Interviewer: What chemical problem does this site pose for a nanobody?

Designer: The target, a PFL domain-containing protein from Streptomyces, offers helices and a neighbouring loop where greasy side chains mingle with acidic, basic and polar ones. A binder has to cover the greasy parts while accommodating the charges. All the structures and binding effects here come from computation, not measurement.

Interviewer: The target sequence is: MNSRAAEGIPVDVETMRRTIDRALVLRSKPLVRTELEELEGLLRGHIEVILPDAVQRTERLWRGSREWYLDRSTLGTVANNVRLGLGDEPMGNYVHVTRLARDCGWLLSRHAERASS

The starting nanobody, our first incumbent, is: EVQLVESGGGLVQAGGSLRLSCAASGSTSSIIAMRWYRQAPGKQRELVASIGSSGSTSYVDSVKGRFTISRDNAENTLYLQMNSLKPEDTAVYYCWDLSYSPGFPSYWGQGTQVTVSS

Predicted structure:
Amino acid sequence: MNSRAAEGIPVDVETMRRTIDRALVLRSKPLVRTELEELEGLLRGHIEVILPDAVQRTERLWRGSREWYLDRSTLGTVANNVRLGLGDEPMGNYVHVTRLARDCGWLLSRHAERASS
Amino acid sequence: EVQLVESGGGLVQAGGSLRLSCAASGSTSSIIAMRWYRQAPGKQRELVASIGSSGSTSYVDSVKGRFTISRDNAENTLYLQMNSLKPEDTAVYYCWDLSYSPGFPSYWGQGTQVTVSS
Repeated sequence: MNSRAAEGIPVDVETMRRTIDRALVLRSKPLVRTELEELEGLLRGHIEVILPDAVQRTERLWRGSREWYLDRSTLGTVANNVRLGLGDEPMGNYVHVTRLARDCGWLLSRHAERASS
Repeated sequence: EVQLVESGGGLVQAGGSLRLSCAASGSTSSIIAMRWYRQAPGKQRELVASIGSSGSTSYVDSVKGRFTISRDNAENTLYLQMNSLKPEDTAVYYCWDLSYSPGFPSYWGQGTQVTVSS
């Protein structure tokens, strides 16, 4: 139960981690379009749940600090990637889904840090 | 740039229901996520519910099961259906969005008052 008044939306870490893990093992499997579509949709949904909290946390940092610059740069990349979809080329789609998985993992790790402070 | 206008607030008795709307206009195709926040007098603004462009929803525990966030993409309108209202739900409710563009602009509505009487 997220009753400790943590700021930000509660997230189902286990489900999101499972989605990430599914995407990260694609390298060892034949690339199936329908699986890539499913994973892309799930990862997009996960990112869209966490990303607003990460943006708002960055807005509370000291503008100009090293932390602020690094987070802002990474969040910009995450936001750009999440609005892109799948194309026609299977390898390009694999790269896209893998990138979404790594972005989701980064967001999730930063979300967990919020809970420990 | 996105403009947000909330409506649907009012006075309601405890146990009652209310539906808030937030009309979004402008560069709405760049919206990544939308949220409802609320702020009671003298308190910090707090998150209520979030919905992503893909339809994924999330809620804080205090409203889960009672509130439903939804979005009509054709009308670019965000909704918050509030059931089983309690006096502690009394607040100004704000619509918020996160848009893709340089600098990560986020936009706020002006808010709509919800008052729940005991």

Numbering runs sequentially along each chain, not by an antibody scheme, and every change is to the binder. In CDR3, Leu98 rests against target Leu51, Pro52 and Val55. Assume Leu98Val is introduced. Is binding predicted to drop?

Designer: Yes, steeply, so Leu98 stays. The variant has no reliable pose to inspect, but the shorter valine probably cannot reach far enough into that hydrophobic patch.

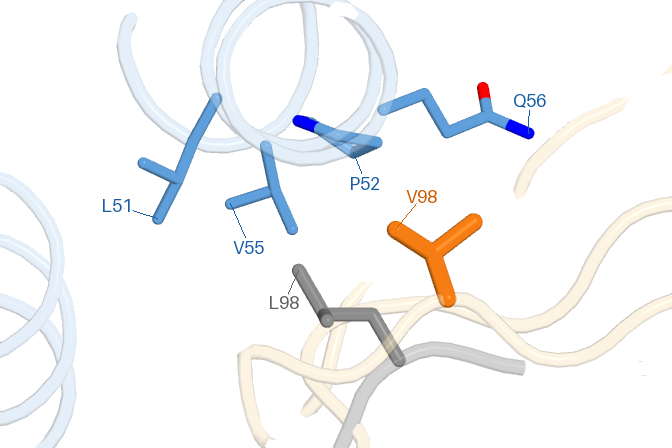
Leu98Val near target Leu51, Pro52, Val55 and Gln56, with the old side chain gray, the new one orange and target residues blue. Throughout, dashed lines are the polar contacts of just the one model drawn; the text follows the consensus of the predictions, so the two can differ.

Interviewer: Ser54, in CDR2, touches target Arg44 and hydrogen-bonds to target Glu48 through both backbone and side chain. Would Ser54His be preferred over the incumbent?

Designer: No, neither is predicted to bind better, and serine stays. Histidine keeps the Arg44 contact but loses the bonds to Glu48, while binder Ser58 loses its bond to the backbone of target Pro10. These bonds appear dispensable.

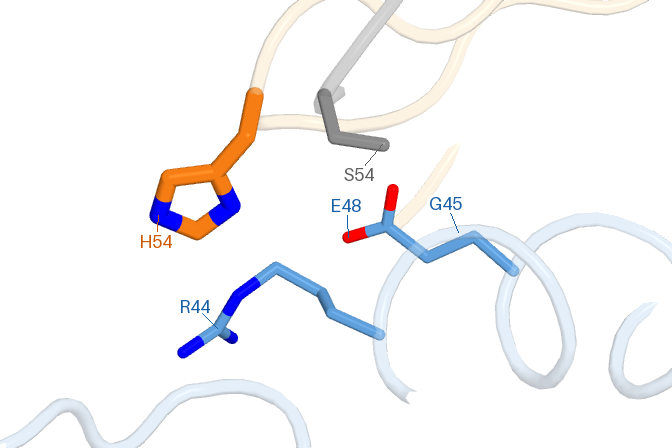
Ser54His beside target Arg44, Gly45 and Glu48.

Interviewer: Tyr100, in CDR3, lies against target Ala79, Asn80 and Arg83, and hydrogen-bonds to Asn80. Weaker or stronger with Tyr100Asp?

Designer: Weaker, in the prediction, so tyrosine remains. No dependable pose emerges. An acid might seem a natural partner for Arg83, but it probably cannot replace the broad surface the ring lays against the helix.

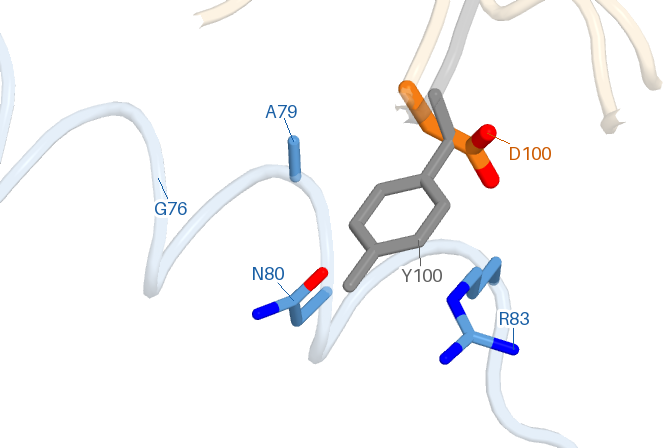
Tyr100Asp with target Gly76, Ala79, Asn80 and Arg83.

Interviewer: Back to Ser54, with its contacts to target Arg44 and Glu48. With Ser54Gly, is binding predicted to drop?

Designer: No, it's predicted to stay level, and the incumbent stands. Glycine retains only the backbone bond to Glu48, and the backbone of binder Gly103 gains a bond to target Arg72. With both histidine and glycine tolerated, the serine hydroxyl seems to matter little.

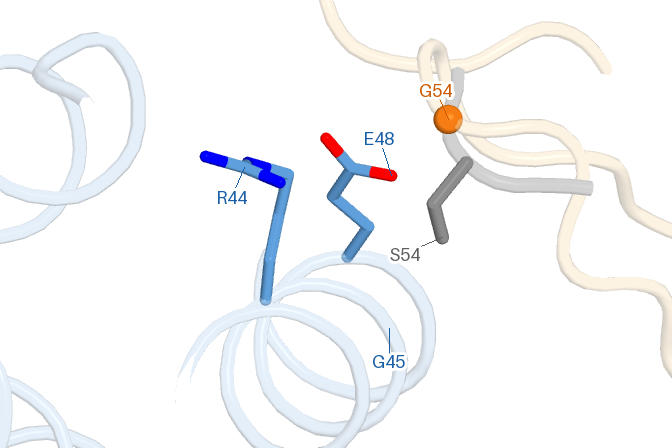
Ser54Gly beside target Arg44, Gly45 and Glu48.

Interviewer: Ser99, in CDR3, has no lasting contact with the target. Would Ser99Leu be preferred?

Designer: No, the two are expected to bind about equally, so serine stays. Leucine finds no steady partner either, and a greasy side chain presumably adds little without something to bury against.

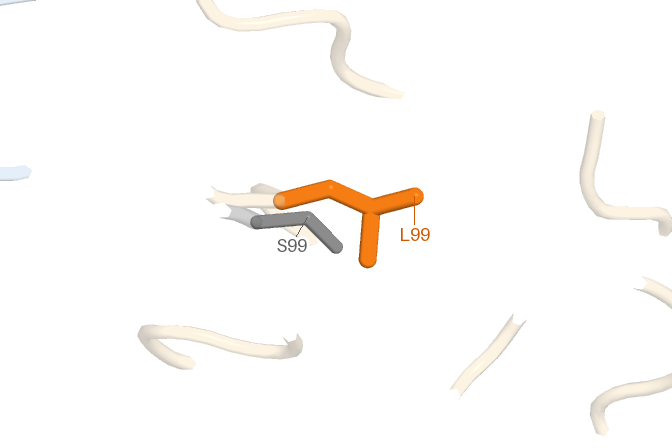
Ser99Leu, with no target residue close enough to be drawn.

Interviewer: Return to Leu98, on target Leu51, Pro52 and Val55. Weaker or stronger with Leu98Phe?

Designer: Neither, as modelled, and leucine is kept. The ring covers the same patch; binder Ile32 gains contact with target Glu48, and binder Leu47 loses target Gly8. Taken with valine, this suggests the position needs hydrophobic reach, with no reward for extra bulk.

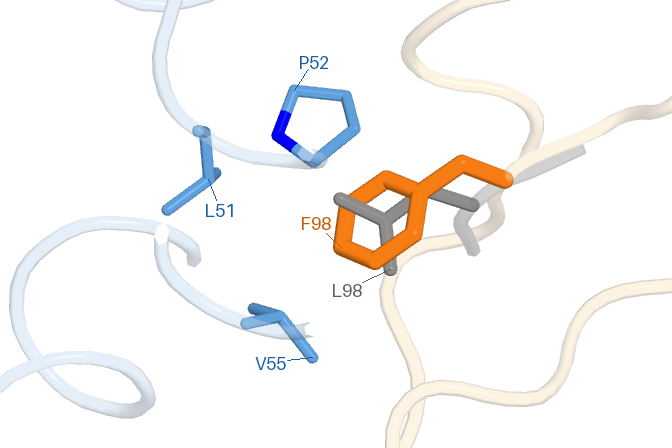
Leu98Phe against target Leu51, Pro52 and Val55.

Interviewer: Gly52, in CDR2, just grazes target Glu48. Assume Gly52Glu is introduced. Is binding predicted to drop?

Designer: Yes, it's predicted to drop, so glycine remains. The pose is too uncertain to read, but glutamate would bring bulk and negative charge next to an acid, and either could be responsible.

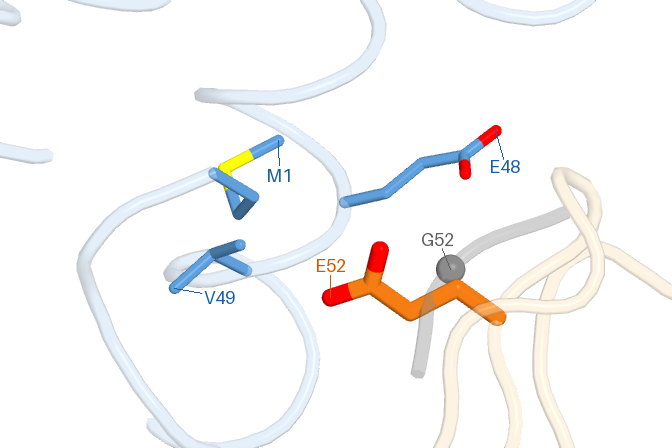
Gly52Glu near target Met1, Glu48 and Val49.

Interviewer: Tyr59, also in CDR2, brushes Ile9 and Pro10 in the target's loop. Would Tyr59Phe be preferred?

Designer: No, predicted binding is much the same, and tyrosine stays. Phenylalanine makes the same faint contacts, so the hydroxyl looks unimportant. Elsewhere, binder Gly103 gains a backbone bond to target Arg72, and binder Ser58 loses its bond to Pro10.

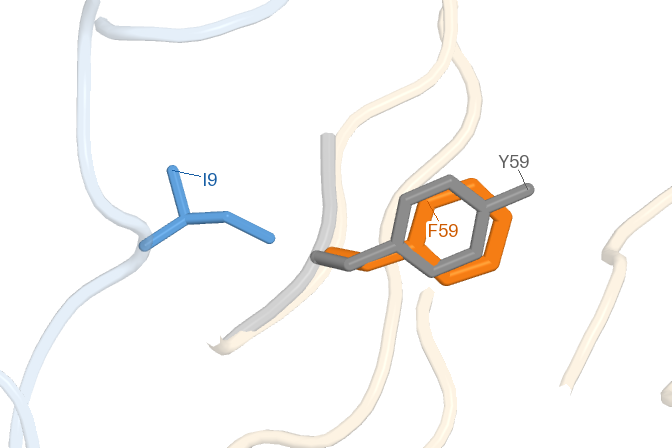
Tyr59Phe beside target Ile9.

Interviewer: In CDR2, Ser53 bonds to target Glu48 through backbone and side chain, while Pro102 in CDR3 has no steady target contact. Weaker or stronger with Ser53Arg and Pro102Gly together?

Designer: Stronger, by prediction, and this becomes the incumbent. Arg53 keeps only the backbone bond to Glu48 and sits near the like charge of target Arg83, while Gly102 has no steady partner. Those contacts don't explain the gain. Glycine may let the loop settle differently, but neither change can be credited alone.

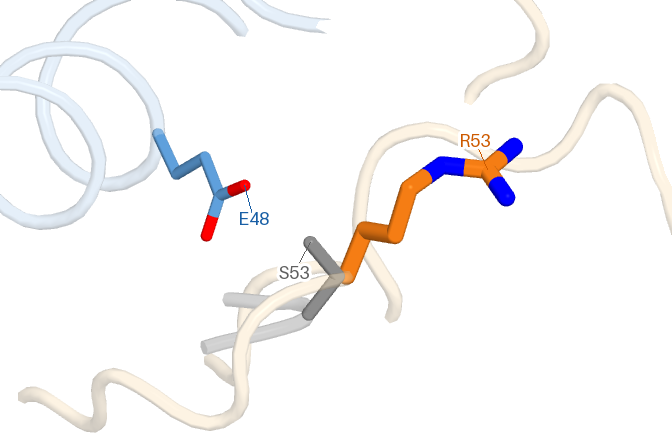
Ser53Arg beside target Glu48.

Interviewer: In this incumbent, Ser58 of CDR2 leans on target Ile9. With Ser58Gly, is binding predicted to drop?

Designer: No, it's predicted to rise, and the change is carried forward. Glycine only skims Ile9, and binder Leu47 loses contact with target Gly8. Reduced contact doesn't account for an improvement; extra room or backbone freedom is one possibility.

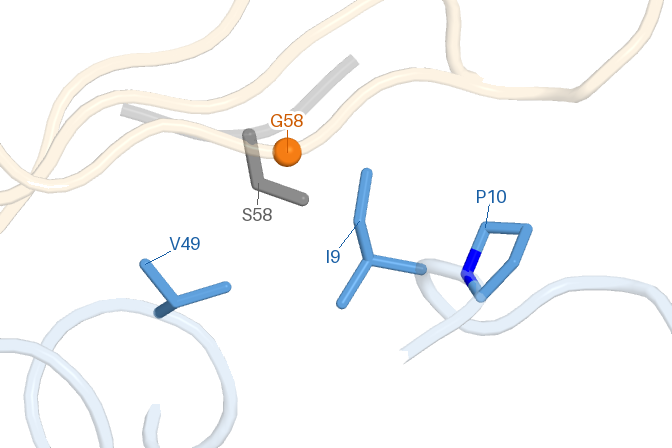
Ser58Gly near target Ile9, Pro10 and Val49.

Interviewer: Ser56, in CDR2, sits against target Gly45. Would Ser56Ile be preferred?

Designer: No, the incumbent is predicted to bind better and is retained. Isoleucine makes only glancing contact with target Gly45 and Val49, and binder Arg35 loses its bond to the Val49 backbone. Binder Leu47 regains target Gly8 and binder Gly103 bonds to target Arg72, evidently without compensating. A branched side chain may be too bulky to nestle against the helix here.

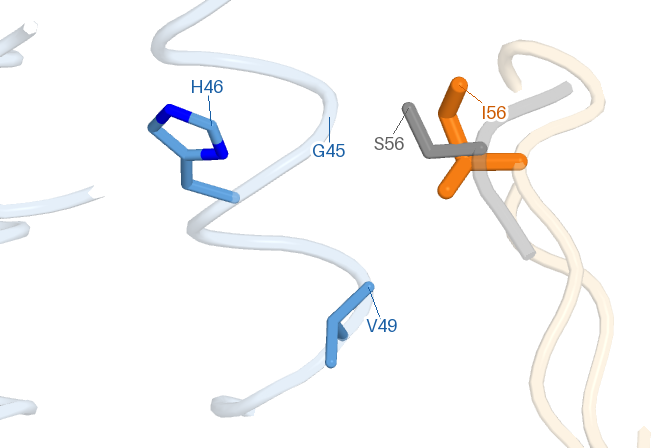
Ser56Ile near target Gly45, His46 and Val49.

Interviewer: Gly52 grazes target Glu48, and Phe104 in CDR3 covers target Val55, Leu75, Gly76 and Ala79. Weaker or stronger with Gly52Ala and Phe104Tyr?

Designer: Weaker, as computed, so neither is kept. The pose shifts, leaving Ala52 without a steady contact. Tyr104 lies against target Val55, Glu59, Arg72 and Leu75, bonding to Glu59 and the Val55 backbone. Binder Arg53 trades its backbone bond to Glu48 for a salt bridge, and binder Ile32 loses target Leu51. The new polar contacts may not repay the disturbed fit, though either change could be the cause.

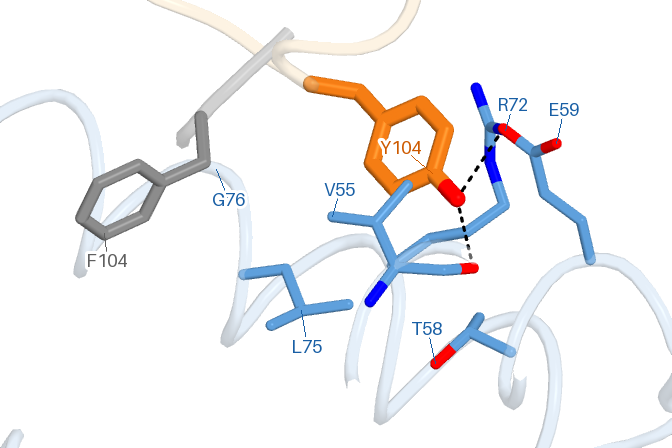
Phe104Tyr among target Val55, Thr58, Glu59, Arg72, Leu75 and Gly76, with the old binder laid onto the new pose.

Interviewer: Gly103, in CDR3, lightly touches target Arg72. Assume Gly103Leu is introduced. Is binding predicted to drop?

Designer: No, it's predicted to hold level, and glycine stays. Leucine settles on target Leu75 and Ala79, while binder Phe104 leaves target Leu75 and Gly76 for Thr58 and Glu59. The backbone of binder Ser106 also bonds to Glu59. It looks like one hydrophobic group displacing another for no net benefit.

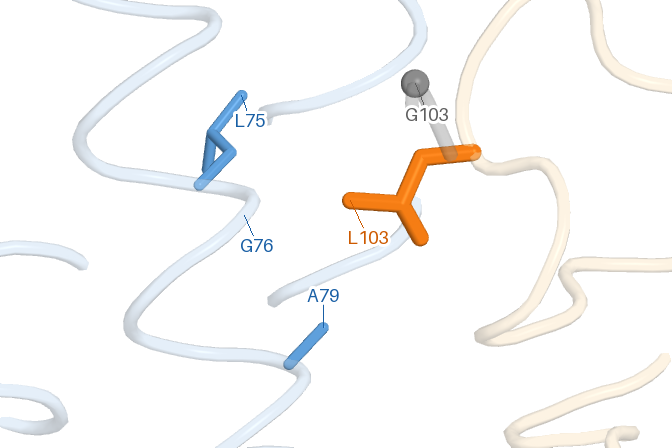
Gly103Leu by target Leu75, Gly76 and Ala79, with the old binder laid onto the new pose.

Interviewer: Ser50, in CDR2, is only just in contact with target Ile9 and Val49 in the incumbent. Would Ser50Gln be preferred?

Designer: No, neither has a predicted edge, so serine remains. Glutamine presses against Ile9 and bonds to the Val49 backbone. Binder Arg35, however, loses its own bond to that backbone and its contact with target Pro52, bonding to target Gln56 instead. The gains and losses seem to cancel.

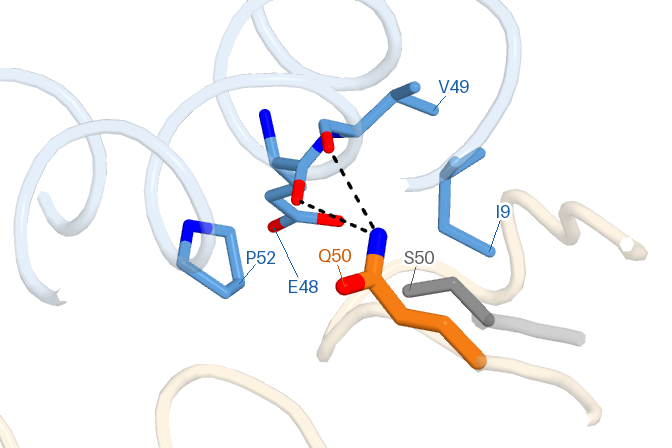
Ser50Gln among target Ile9, Glu48, Val49 and Pro52.

Interviewer: Take Ser50 again, skimming target Ile9 and Val49, along with Gly52 beside target Glu48. Weaker or stronger with Ser50Arg and Gly52Ala?

Designer: Far weaker in the prediction, and both are dropped. Arg50 contacts target Ile9 and Val49 and bonds to the Pro10 backbone, while Ala52 meets Glu48. But binder Tyr37 switches its bond from target Gln56 to Glu7, binder Ser54 loses its side-chain bond to Glu48, and binder Ser56 leaves target Gly45. Added bulk may be prying the interface out of register, though this round cannot separate the changes.

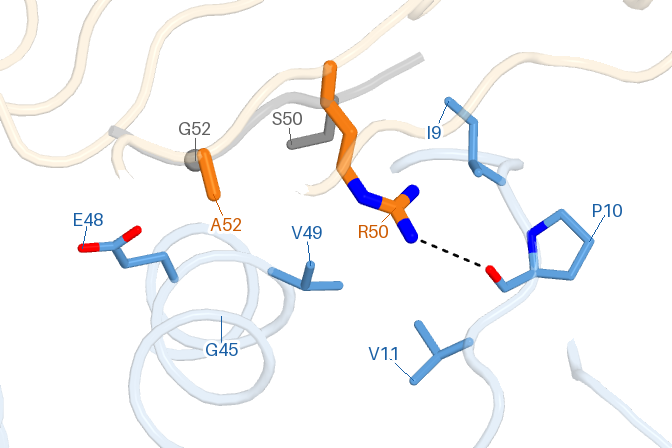
Ser50Arg and Gly52Ala among target Ile9, Pro10, Val11, Gly45, Glu48 and Val49.

Interviewer: Ser29, in CDR1, has no persistent target contact. With Ser29Asp, is binding predicted to drop?

Designer: No, it's predicted to rise, making this the incumbent. Asp29 bonds through its backbone to target Arg83, and binder Tyr100 moves off Arg83 to lie against target Gly76 and Asn80. Negative charge near that arginine may help, although no salt bridge appears.

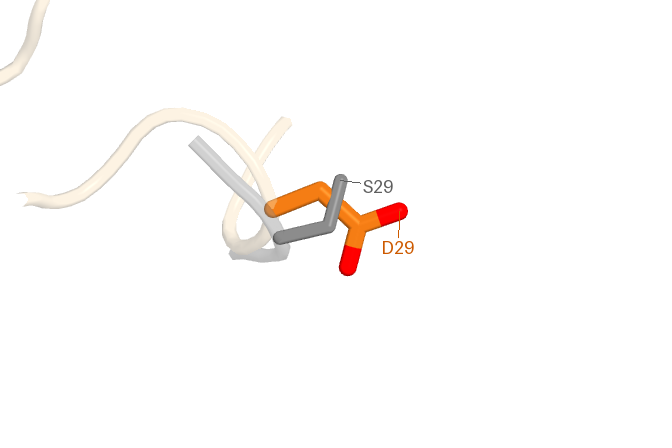
Ser29Asp, with no target residue close enough to be drawn.

Interviewer: Which design comes out best overall?

Designer: The one carrying Ser29Asp, Ser53Arg, Ser58Gly and Pro102Gly. It is predicted to bind far better than the start, with a confidently modelled interface.

Its sequence is: EVQLVESGGGLVQAGGSLRLSCAASGSTDSIIAMRWYRQAPGKQRELVASIGRSGSTGYVDSVKGRFTISRDNAENTLYLQMNSLKPEDTAVYYCWDLSYSGGFPSYWGQGTQVTVSS

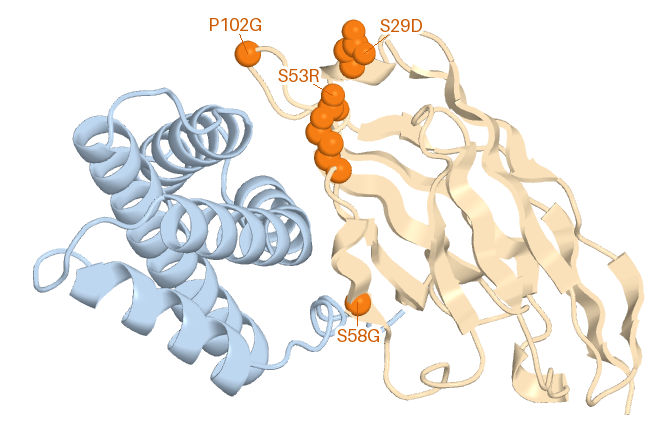
The whole final complex, with the target pale blue, the binder pale orange and side chains that differ from the start as orange spheres.

Interviewer: What does this target want from a binder?

Designer: The predictions favor hydrophobic coverage from CDR3: leucine or phenylalanine at 98 over target Pro52 and Val55, Tyr100 along target Gly76, Ala79 and Asn80, and Phe104 across target Val55 and Leu75. Around these, binder Trp96 meets target Pro52 and Gln56, binder Arg35 forms a salt bridge with target Asp53, and binder Tyr37 bonds to Gln56, though no round tests those positions.

They also favor aspartate at binder position 29, near target Arg83, and Arg53 paired with Gly102. Much of CDR2 seems best kept small, with glycine at 52 and 58 and serine at 56, while binder positions 54, 59 and 99 tolerate the changes tried.

They disfavor shortening Leu98 to valine, swapping Tyr100 for an acid, or putting isoleucine at 56. Every variant that enlarges Gly52 also fares worse, although alanine appears only alongside Phe104Tyr or Ser50Arg. Above all, avoid adding contacts that dislodge existing ones, since here such trades bring no predicted gain.